# Substitutions in a minibinder against a LytR/AlgR family response regulator

An arginine in a loop was the most distinctive residue of the site studied on the target, a LytR/AlgR family response regulator transcription factor from Gammaproteobacteria. The binder was a helical miniprotein of 63 residues. All structures and effects were computed, and none was measured by experiment.

Target sequence: MEYKLAQSSQKQTPKALTLNSSGKREKVSTLDIFYCKASGDYVELYLKDKQMKLFSGSLKKLESELPSTFLRVHRSYLVNLDQVQSLISEAGGGNLIMSNDEQVPVSRRLMPSVRSAVS

Starting binder: MSAEDEARVRRLVGELMADARAEGATEPLTDDDLEFYRRGWSEIAAMSEEQWALFVRLVRERQ

The two are predicted to dock like this:
């Protein structure tokens, strides 16, 4: 409940995310991002065309910069709810099935709020 | 903090470490990881700043 109320009160600002990689500035439409995965010193941004781009920062920073359609579902994953196809419940958590058939794990403690957000 | 509060913090440290391992954690938990768990676990979110400081210290000691 709290989670949906926060989403309904948040901005509806579509954004391009600015990436800085090797001295190159690049803008990525947030509509193209399916999910973000923390990986060592970088965050991997998985895009609709099976592209992956690196963001120099943390999932926390991305959470603050991305639209409210993005939800932290796991310590290592931030997902675009607009690209979620379904949620599969499992013992000890679950998996989100993205519209491109990729799967993202969901922490068991977050399953109730994630289930509510995707329904 | 009371002895009851300290015992509860220590129990939650054990539960967090077990959950992190079950979710595939093989590296030390970062500050971002701990903040994620704080938001997602009502018992951890309810900790006072004193209790949270003890929680973080104990997690770091076990890593």
């Amino acid at each position: 409940m709290e989670y949906k109320l926060a989403q309904s009160s948040q901005k509806q600002t579509p954004k391009a995310l600015t990436l800085n990689s090797s001295g190159k500035r690049e803008k990525v439409s947030t509509l193209d991002i399916f999910y973000c995965k923390a990986s060592g010193d970088y965050v991997e941004l998985y895009l609709k065309d099976k592209q992956m781009k690196l963001f120099s920062g943390s999932l926390k920073k991305l959470e603050s910069e991305l639209p409210s359609t993005f939800l932290r579902v796991h310590r290592s994953y931030l997902v675009n709810l607009d690209q979620v196809q379904s949620l599969i419940s499992e013992a000890g958590g679950g998996n989100l099935i993205m519209s491109n058939d990729e799967q993202v794990p969901v922490s068991r403690r977050l399953m109730p709020s994630v289930r509510s957000a995707v329904s | 903090m009371s002895a009851e509060d300290e015992a509860r913090v220590r129990r939650l440290v054990g539960e967090l470490m077990a959950d992190a391992r079950a979710e595939g954690a093989t590296e030390p938990l970062t500050d971002d990881d701990l903040e994620f768990y704080r938001r997602g676990w009502s018992e951890i979110a309810a900790m006072s700043e004193e209790q949270w400081a003890l929680f973080v210290r104990l997690v770091r000691e076990r890593q």

That arginine, target Arg75, lay in a basic site that also included Lys60, Arg72, Arg108 and Arg109. Each variant was built on and compared with the best design so far, termed the template.

## 1. Asp32Asn/Glu35Arg

Against the target, the Asp32Asn/Glu35Arg variant was predicted to perform worse than the template. In binder helix 2, Asp32 had formed a salt bridge with target Arg72, and Glu35 with target Lys60. The variant could not be placed reliably. Exchanging these acids for a neutral and a positive side chain probably suited the basic surface poorly.

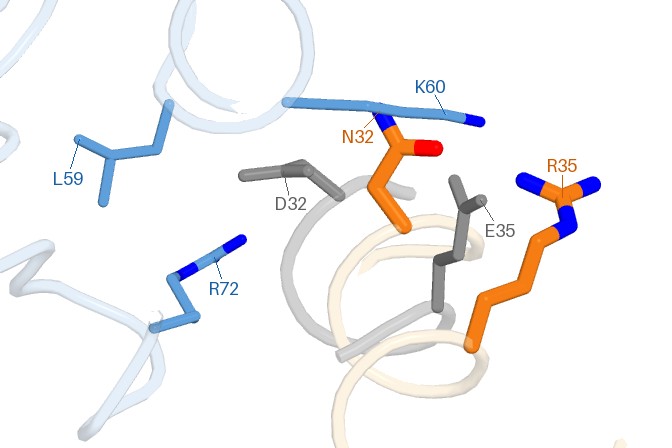
Asp32Asn/Glu35Arg near target Leu59, Lys60 and Arg72, with old side chains in gray, new ones in orange and target residues in blue. Only one of the repeated predictions is pictured each time, with dashes for its possible hydrogen bonds; the discussion ignores those that don't recur across predictions.

## 2. Asp32Glu/Gly40Met

Carrying Asp32Glu/Gly40Met, the binder was essentially unchanged in predicted binding. Glu32 lost the salt bridge to target Arg72 and only grazed Ser58. Met40, in helix 2, rested against target Leu110, which glycine had scarcely reached. Elsewhere, binder Glu23 paired with target Arg75, and binder Phe36 left target Val73. Gains and losses may have cancelled, and the template was retained.

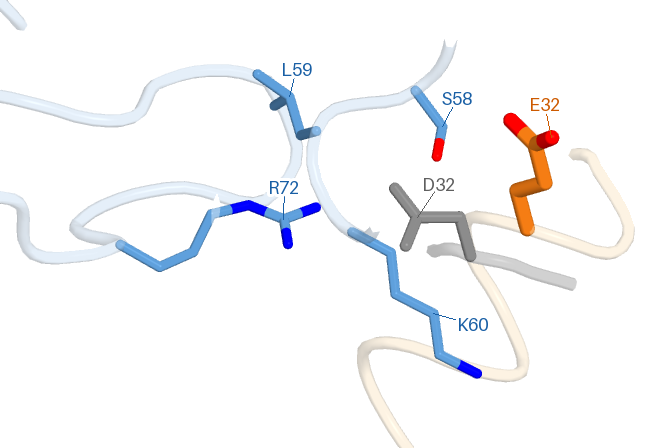
Asp32Glu near target Ser58, Lys60 and Arg72.

## 3. Leu29Phe

The modelled interaction of the Leu29Phe variant was far stronger than that of the template. In the loop before helix 2, Leu29 had made only marginal contact with target Arg75, whereas Phe29 lay against it. An aromatic face suits the flat, cationic end of arginine and may have steadied the loop, since the backbone of binder Glu27 and Pro28 now hydrogen-bonded to Arg75. Binder Glu23 moved from target Ser107 to His74. This variant became the template.

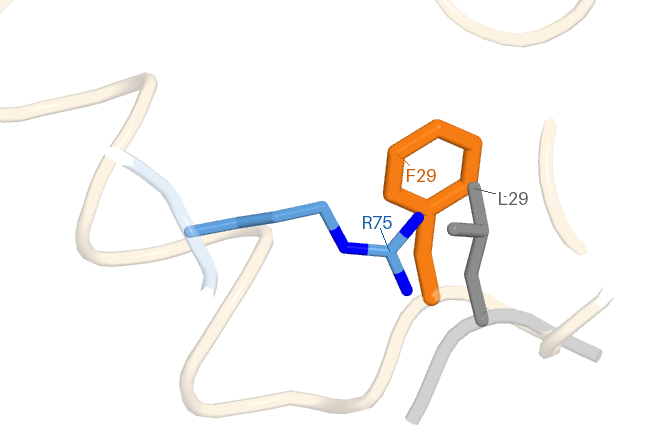
Leu29Phe beside target Arg75.

## 4. Glu27Arg/Ser42Pro

Glu27Arg/Ser42Pro likely made a better binder than the template. Loop residue Glu27 had held target Arg75 through its backbone alone. Arg27 kept that hydrogen bond, packed against Arg75 and added a hydrogen bond to target Ser76, which may have outweighed the closeness of like charges. Position 42, in helix 3, had no persistent target contact as either residue, although proline might have stiffened the binder. Their contributions were not separated, and both were carried forward.

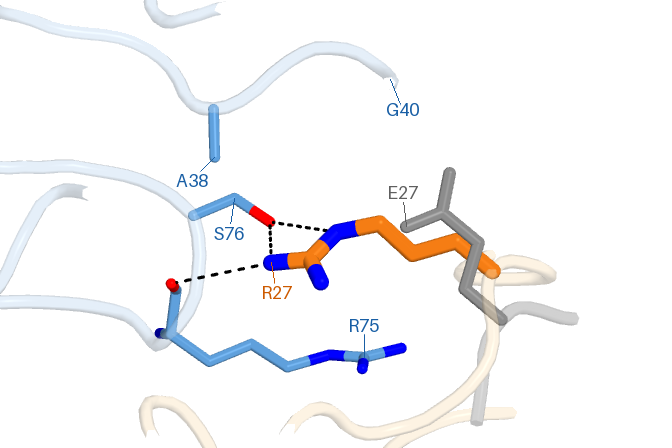
Glu27Arg near target Ala38, Arg75 and Ser76.

## 5. Glu15Tyr/Glu23Ser

Introduced into the template, Glu15Tyr/Glu23Ser was predicted to loosen binding greatly. Glu15, in helix 1, had paired with target Arg109, but Tyr15 found no lasting partner. In the loop, the shorter Ser23 lost the hydrogen bond to target His74. Binder Asp19 also lost its salt bridges to target Arg108 and Arg109. A new pairing of binder Glu43 with Arg109 apparently did not compensate.

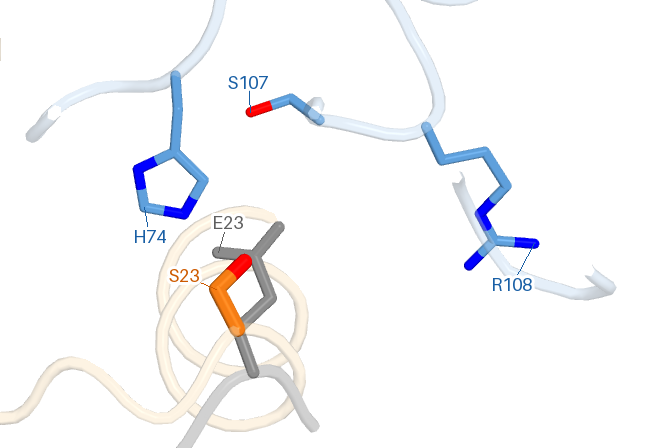
Glu23Ser near target His74, Ser107 and Arg108.

## 6. Glu15Arg/Phe29Asp

The Glu15Arg/Phe29Asp variant was expected to perform far worse than the template. No dependable model of the complex emerged. The substitutions put a positive charge on the former salt-bridge partner of target Arg109 and removed the ring that had covered target Arg75. Either could have been responsible.

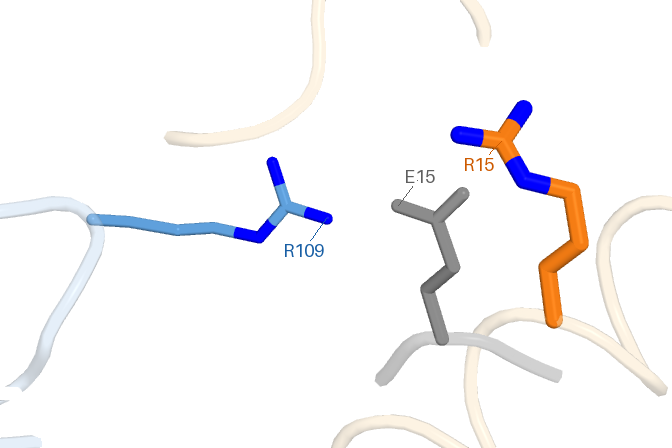
Glu15Arg near target Arg109.

## 7. Leu16Val/Glu23Asp

With Leu16Val/Glu23Asp, the binder was improved in predicted binding. Position 16, in helix 1, had no stable contact before or after. Glu23 had hydrogen-bonded to target His74, whereas the shorter Asp23 hydrogen-bonded to and packed against target Tyr77. Binder Asp19 gave up its salt bridges and gained a backbone hydrogen bond to His74, while binder Glu15 now paired with target Arg108 as well as Arg109. The rearranged helix may have fitted better, even with binder Arg11 near Arg109. Neither substitution could be credited alone, and both entered the template.

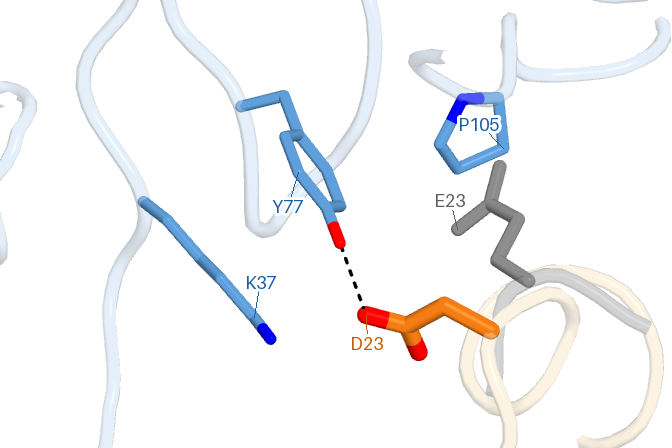
Glu23Asp near target Lys37, Tyr77 and Pro105, with the old binder laid onto the new pose.

## 8. Trp41Val

The interaction of the Trp41Val variant lost strength against the template in the prediction. Trp41, in the loop after helix 2, had hydrogen-bonded to target Ser107 and leaned on Arg109. Valine still touched Arg109, but its small side chain has no hydrogen-bond donor. Binder Asp23 also lost target Tyr77, and binder Asp19 its bond to target His74, suggesting that the indole supported neighbouring contacts.

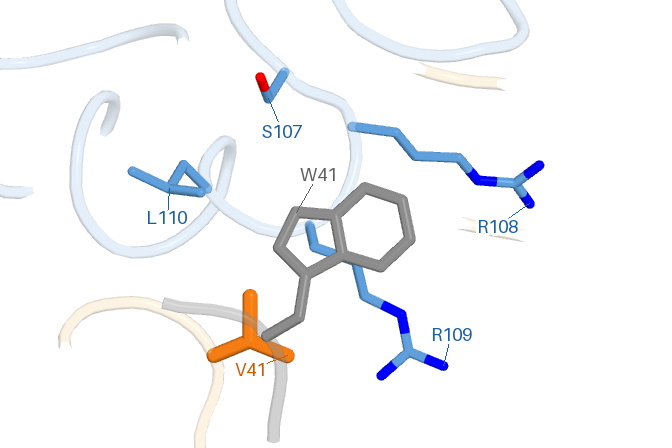
Trp41Val near target Ser107, Arg109 and Leu110.

## 9. Asp33Tyr

Asp33Tyr likely gave a far poorer binder than the template. From helix 2, Asp33 had formed salt bridges with target Arg72 and Arg75. Tyr33 packed against Arg75 and hydrogen-bonded to target Ser76, but could not replace the charge. The binder shifted, and its Glu15 separated from target Arg108 and Arg109. A compact acid therefore appeared important for holding the binder in register.

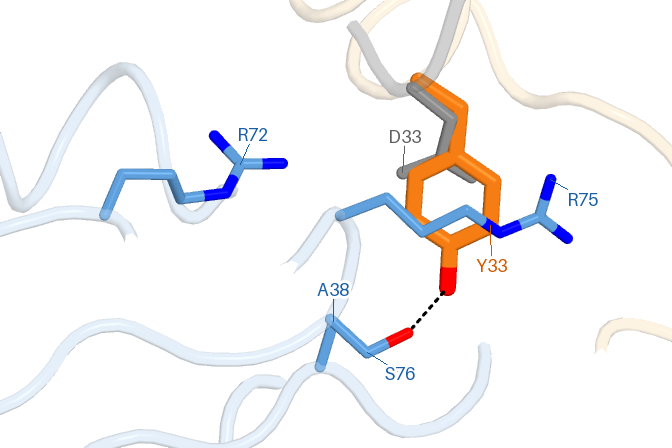
Asp33Tyr near target Arg72, Arg75 and Ser76.

## 10. Pro28Ser/Glu43Asp

Built into the template, Pro28Ser/Glu43Asp loosened predicted binding. Ser28 preserved the backbone hydrogen bond to target Arg75. In helix 3, Asp43 kept the salt bridge to target Arg109 but lacked the packing of the longer glutamate. That loss, or a more flexible loop without proline, could explain the result.

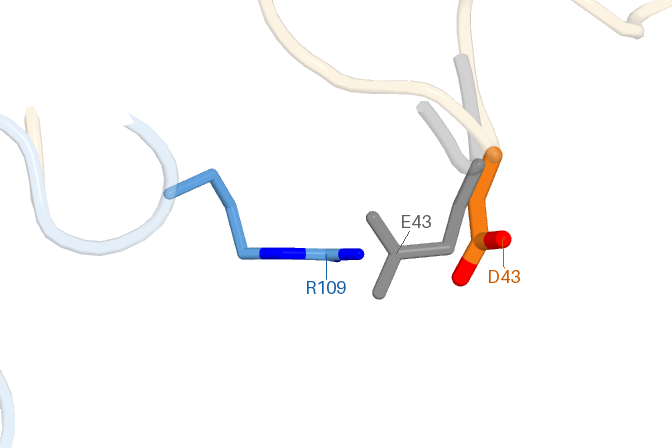
Glu43Asp beside target Arg109.

## 11. Gly40Pro

In the model, the Gly40Pro variant performed far worse than the template. Proline packed against target Arg109 and Leu110, which glycine had only brushed, but binder Glu15 lost its salt bridges to target Arg108 and Arg109. Because methionine had been tolerated here in variant 2, the likelier cause was distortion of helix 2 by proline rather than added bulk.

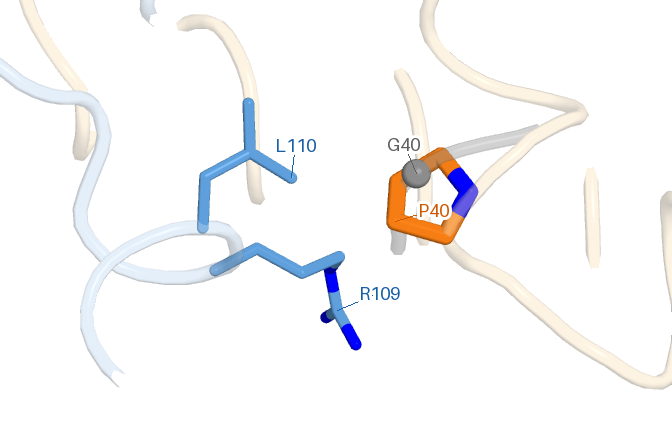
Gly40Pro near target Arg109 and Leu110.

## 12. Glu35Asp/Glu43Lys

Carrying Glu35Asp/Glu43Lys, the binder was severely impaired in predicted binding. Asp35 maintained the salt bridge to target Lys60 and added packing there. Lys43 lost both the salt bridge and the packing that glutamate had made with target Arg109, and binder Glu15 also lost its arginine partners. Charge reversal beside Arg109 was the more plausible cause, although it was not tested alone.

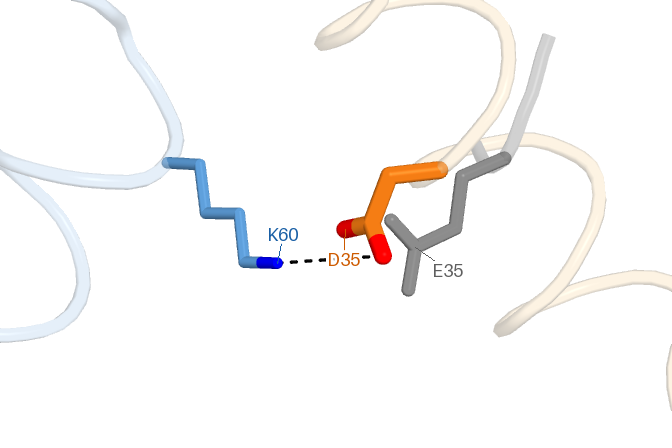
Glu35Asp beside target Lys60.

## 13. Asp32Tyr/Tyr37His

The computed interaction of the Asp32Tyr/Tyr37His variant was much weaker than that of the template. In helix 2, Asp32 had paired with target Arg72 and touched Lys60, while Tyr37 had lain against target Arg75. The variant's position on the target was too uncertain to assign contacts. The smaller, more polar histidine may have covered Arg75 less well, but the effect of Tyr32 could not be separated.

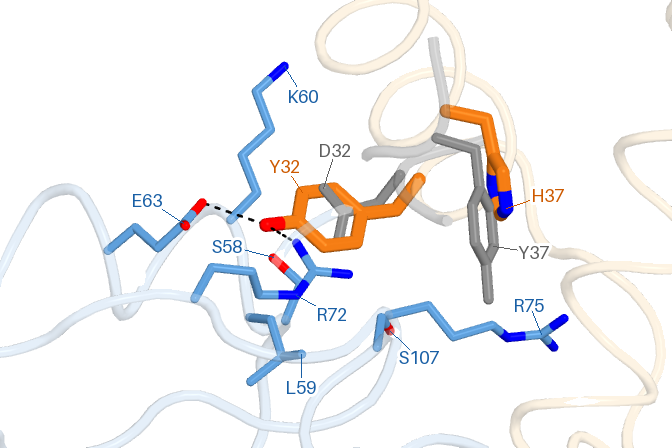
Asp32Tyr/Tyr37His near target Lys60, Arg72 and Arg75.

## 14. Phe29His/Glu35Gln

Phe29His/Glu35Gln likely produced a poorer binder than the template. His29 still packed against target Arg75 and added a hydrogen bond, but binder Pro28 lost its backbone bond to that arginine. Neutral Gln35 no longer held target Lys60, and binder Asp23 moved from target Tyr77 to His74 and Arg75. The altered loop, the lost charge or both may have mattered.

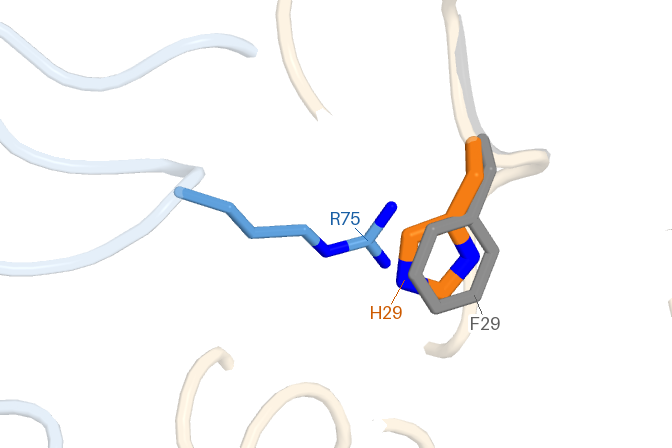
Phe29His beside target Arg75.

## 15. Glu15Gln/Arg27Leu

Engineered into the template, Glu15Gln/Arg27Leu was expected to weaken binding sharply. The complex could not be modelled with confidence. Glutamine lacked the charge with which Glu15 had engaged target Arg108 and Arg109, and leucine lacked the reach and polarity of Arg27, which had contacted target Arg75 and Ser76. Both regions were probably compromised.

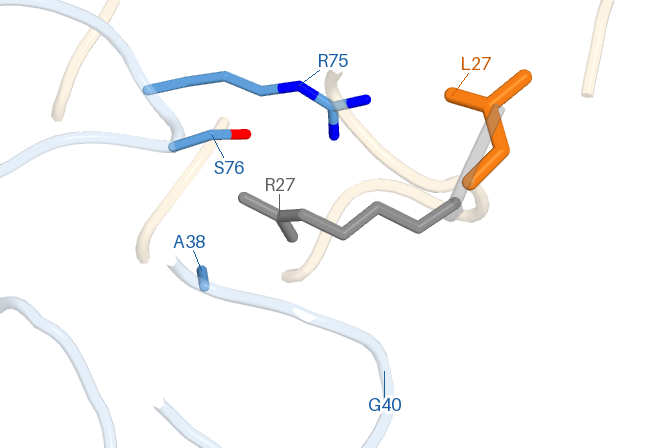
Arg27Leu near target Arg75 and Ser76, with the variant laid onto the earlier design's pose.

## 16. Asp32Trp/Glu35Gln

The Asp32Trp/Glu35Gln variant was predicted to perform on par with the template. Trp32 gave up the salt bridge to target Arg72 but spread across Leu59, Lys60, Glu63 and Arg72, with a backbone hydrogen bond to the last. Gln35 again lost target Lys60, and binder Glu15 released target Arg108. The broad indole may have offset these losses. The template was retained.

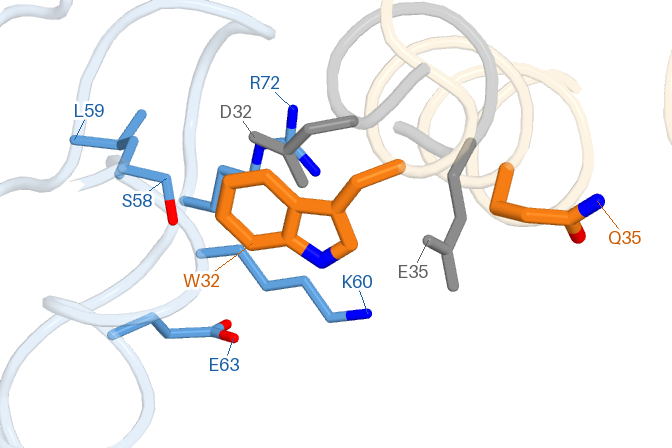
Asp32Trp/Glu35Gln near target Leu59, Lys60, Glu63 and Arg72.

## 17. Glu15Trp/Asp19Ala

With Glu15Trp/Asp19Ala, predicted binding was greatly impaired. Glu15 had paired with target Arg108 and Arg109, and Asp19 had hydrogen-bonded to target His74, Ser107 and the Arg108 backbone. Neither replacement stayed in contact, and binder Ala20 lost target Arg75. Without these acids, helix 1 appeared to lose much of its hold.

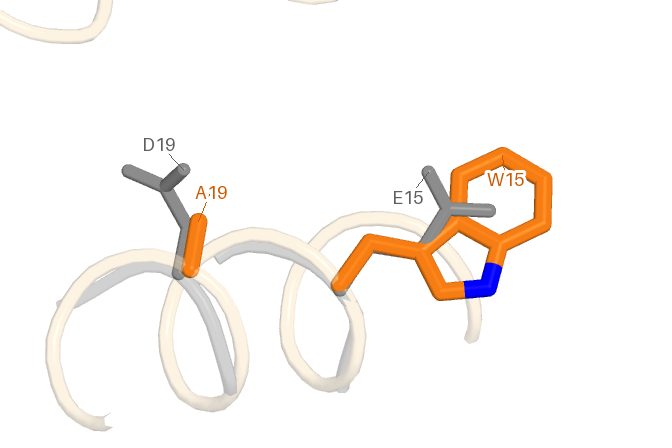
Glu15Trp/Asp19Ala, with the old binder laid onto the new pose and no target residue close enough to be drawn.

## Final design and requirements of the site

The best design was variant 7, which carried Leu16Val, Glu23Asp, Glu27Arg, Leu29Phe and Ser42Pro. It was predicted to bind far better than the starting binder, and its interface was modelled with confidence.

Final binder: MSAEDEARVRRLVGEVMADARADGATRPFTDDDLEFYRRGWPEIAAMSEEQWALFVRLVRERQ

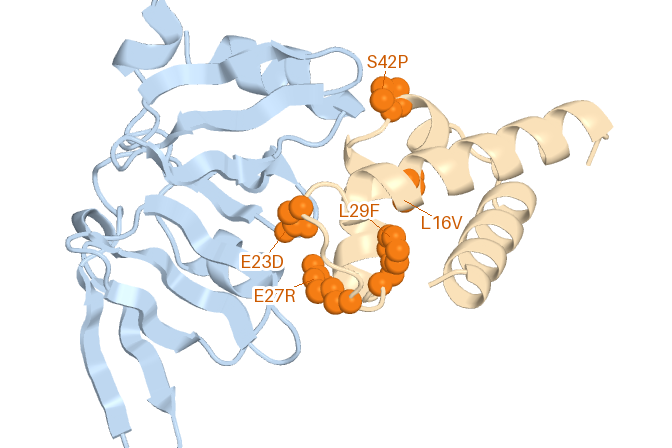
The final complex, with the target in pale blue, the binder in pale orange and side chains that differ from the start as orange spheres.

The predictions favored enclosing target Arg75 with aromatic side chains, an acid and backbone hydrogen bonds. Binder Phe29 and Asp33 had the clearest support from single substitutions. Binder Tyr37 and Phe36 added packing, although Phe36 was never varied. Arg27 and Asp23, each adopted with another substitution, extended the interface to target Ser76 and Tyr77.

Around target Ser107, Arg108 and Arg109, the models favored binder Trp41 and the acids Glu15, Asp19 and Glu43. Every variant that replaced Glu15 was predicted to bind far worse, though each carried a second change. Near target Lys60 and Arg72, binder Asp32 and Glu35 supplied salt bridges, but broad tryptophan packing appeared able to stand in for them.

The predictions disfavored proline at binder position 40, tyrosine at 33, valine at 41, and variants with a positive charge at 15, 35 or 43. Added packing did not help when acids lost their hold on target Arg109.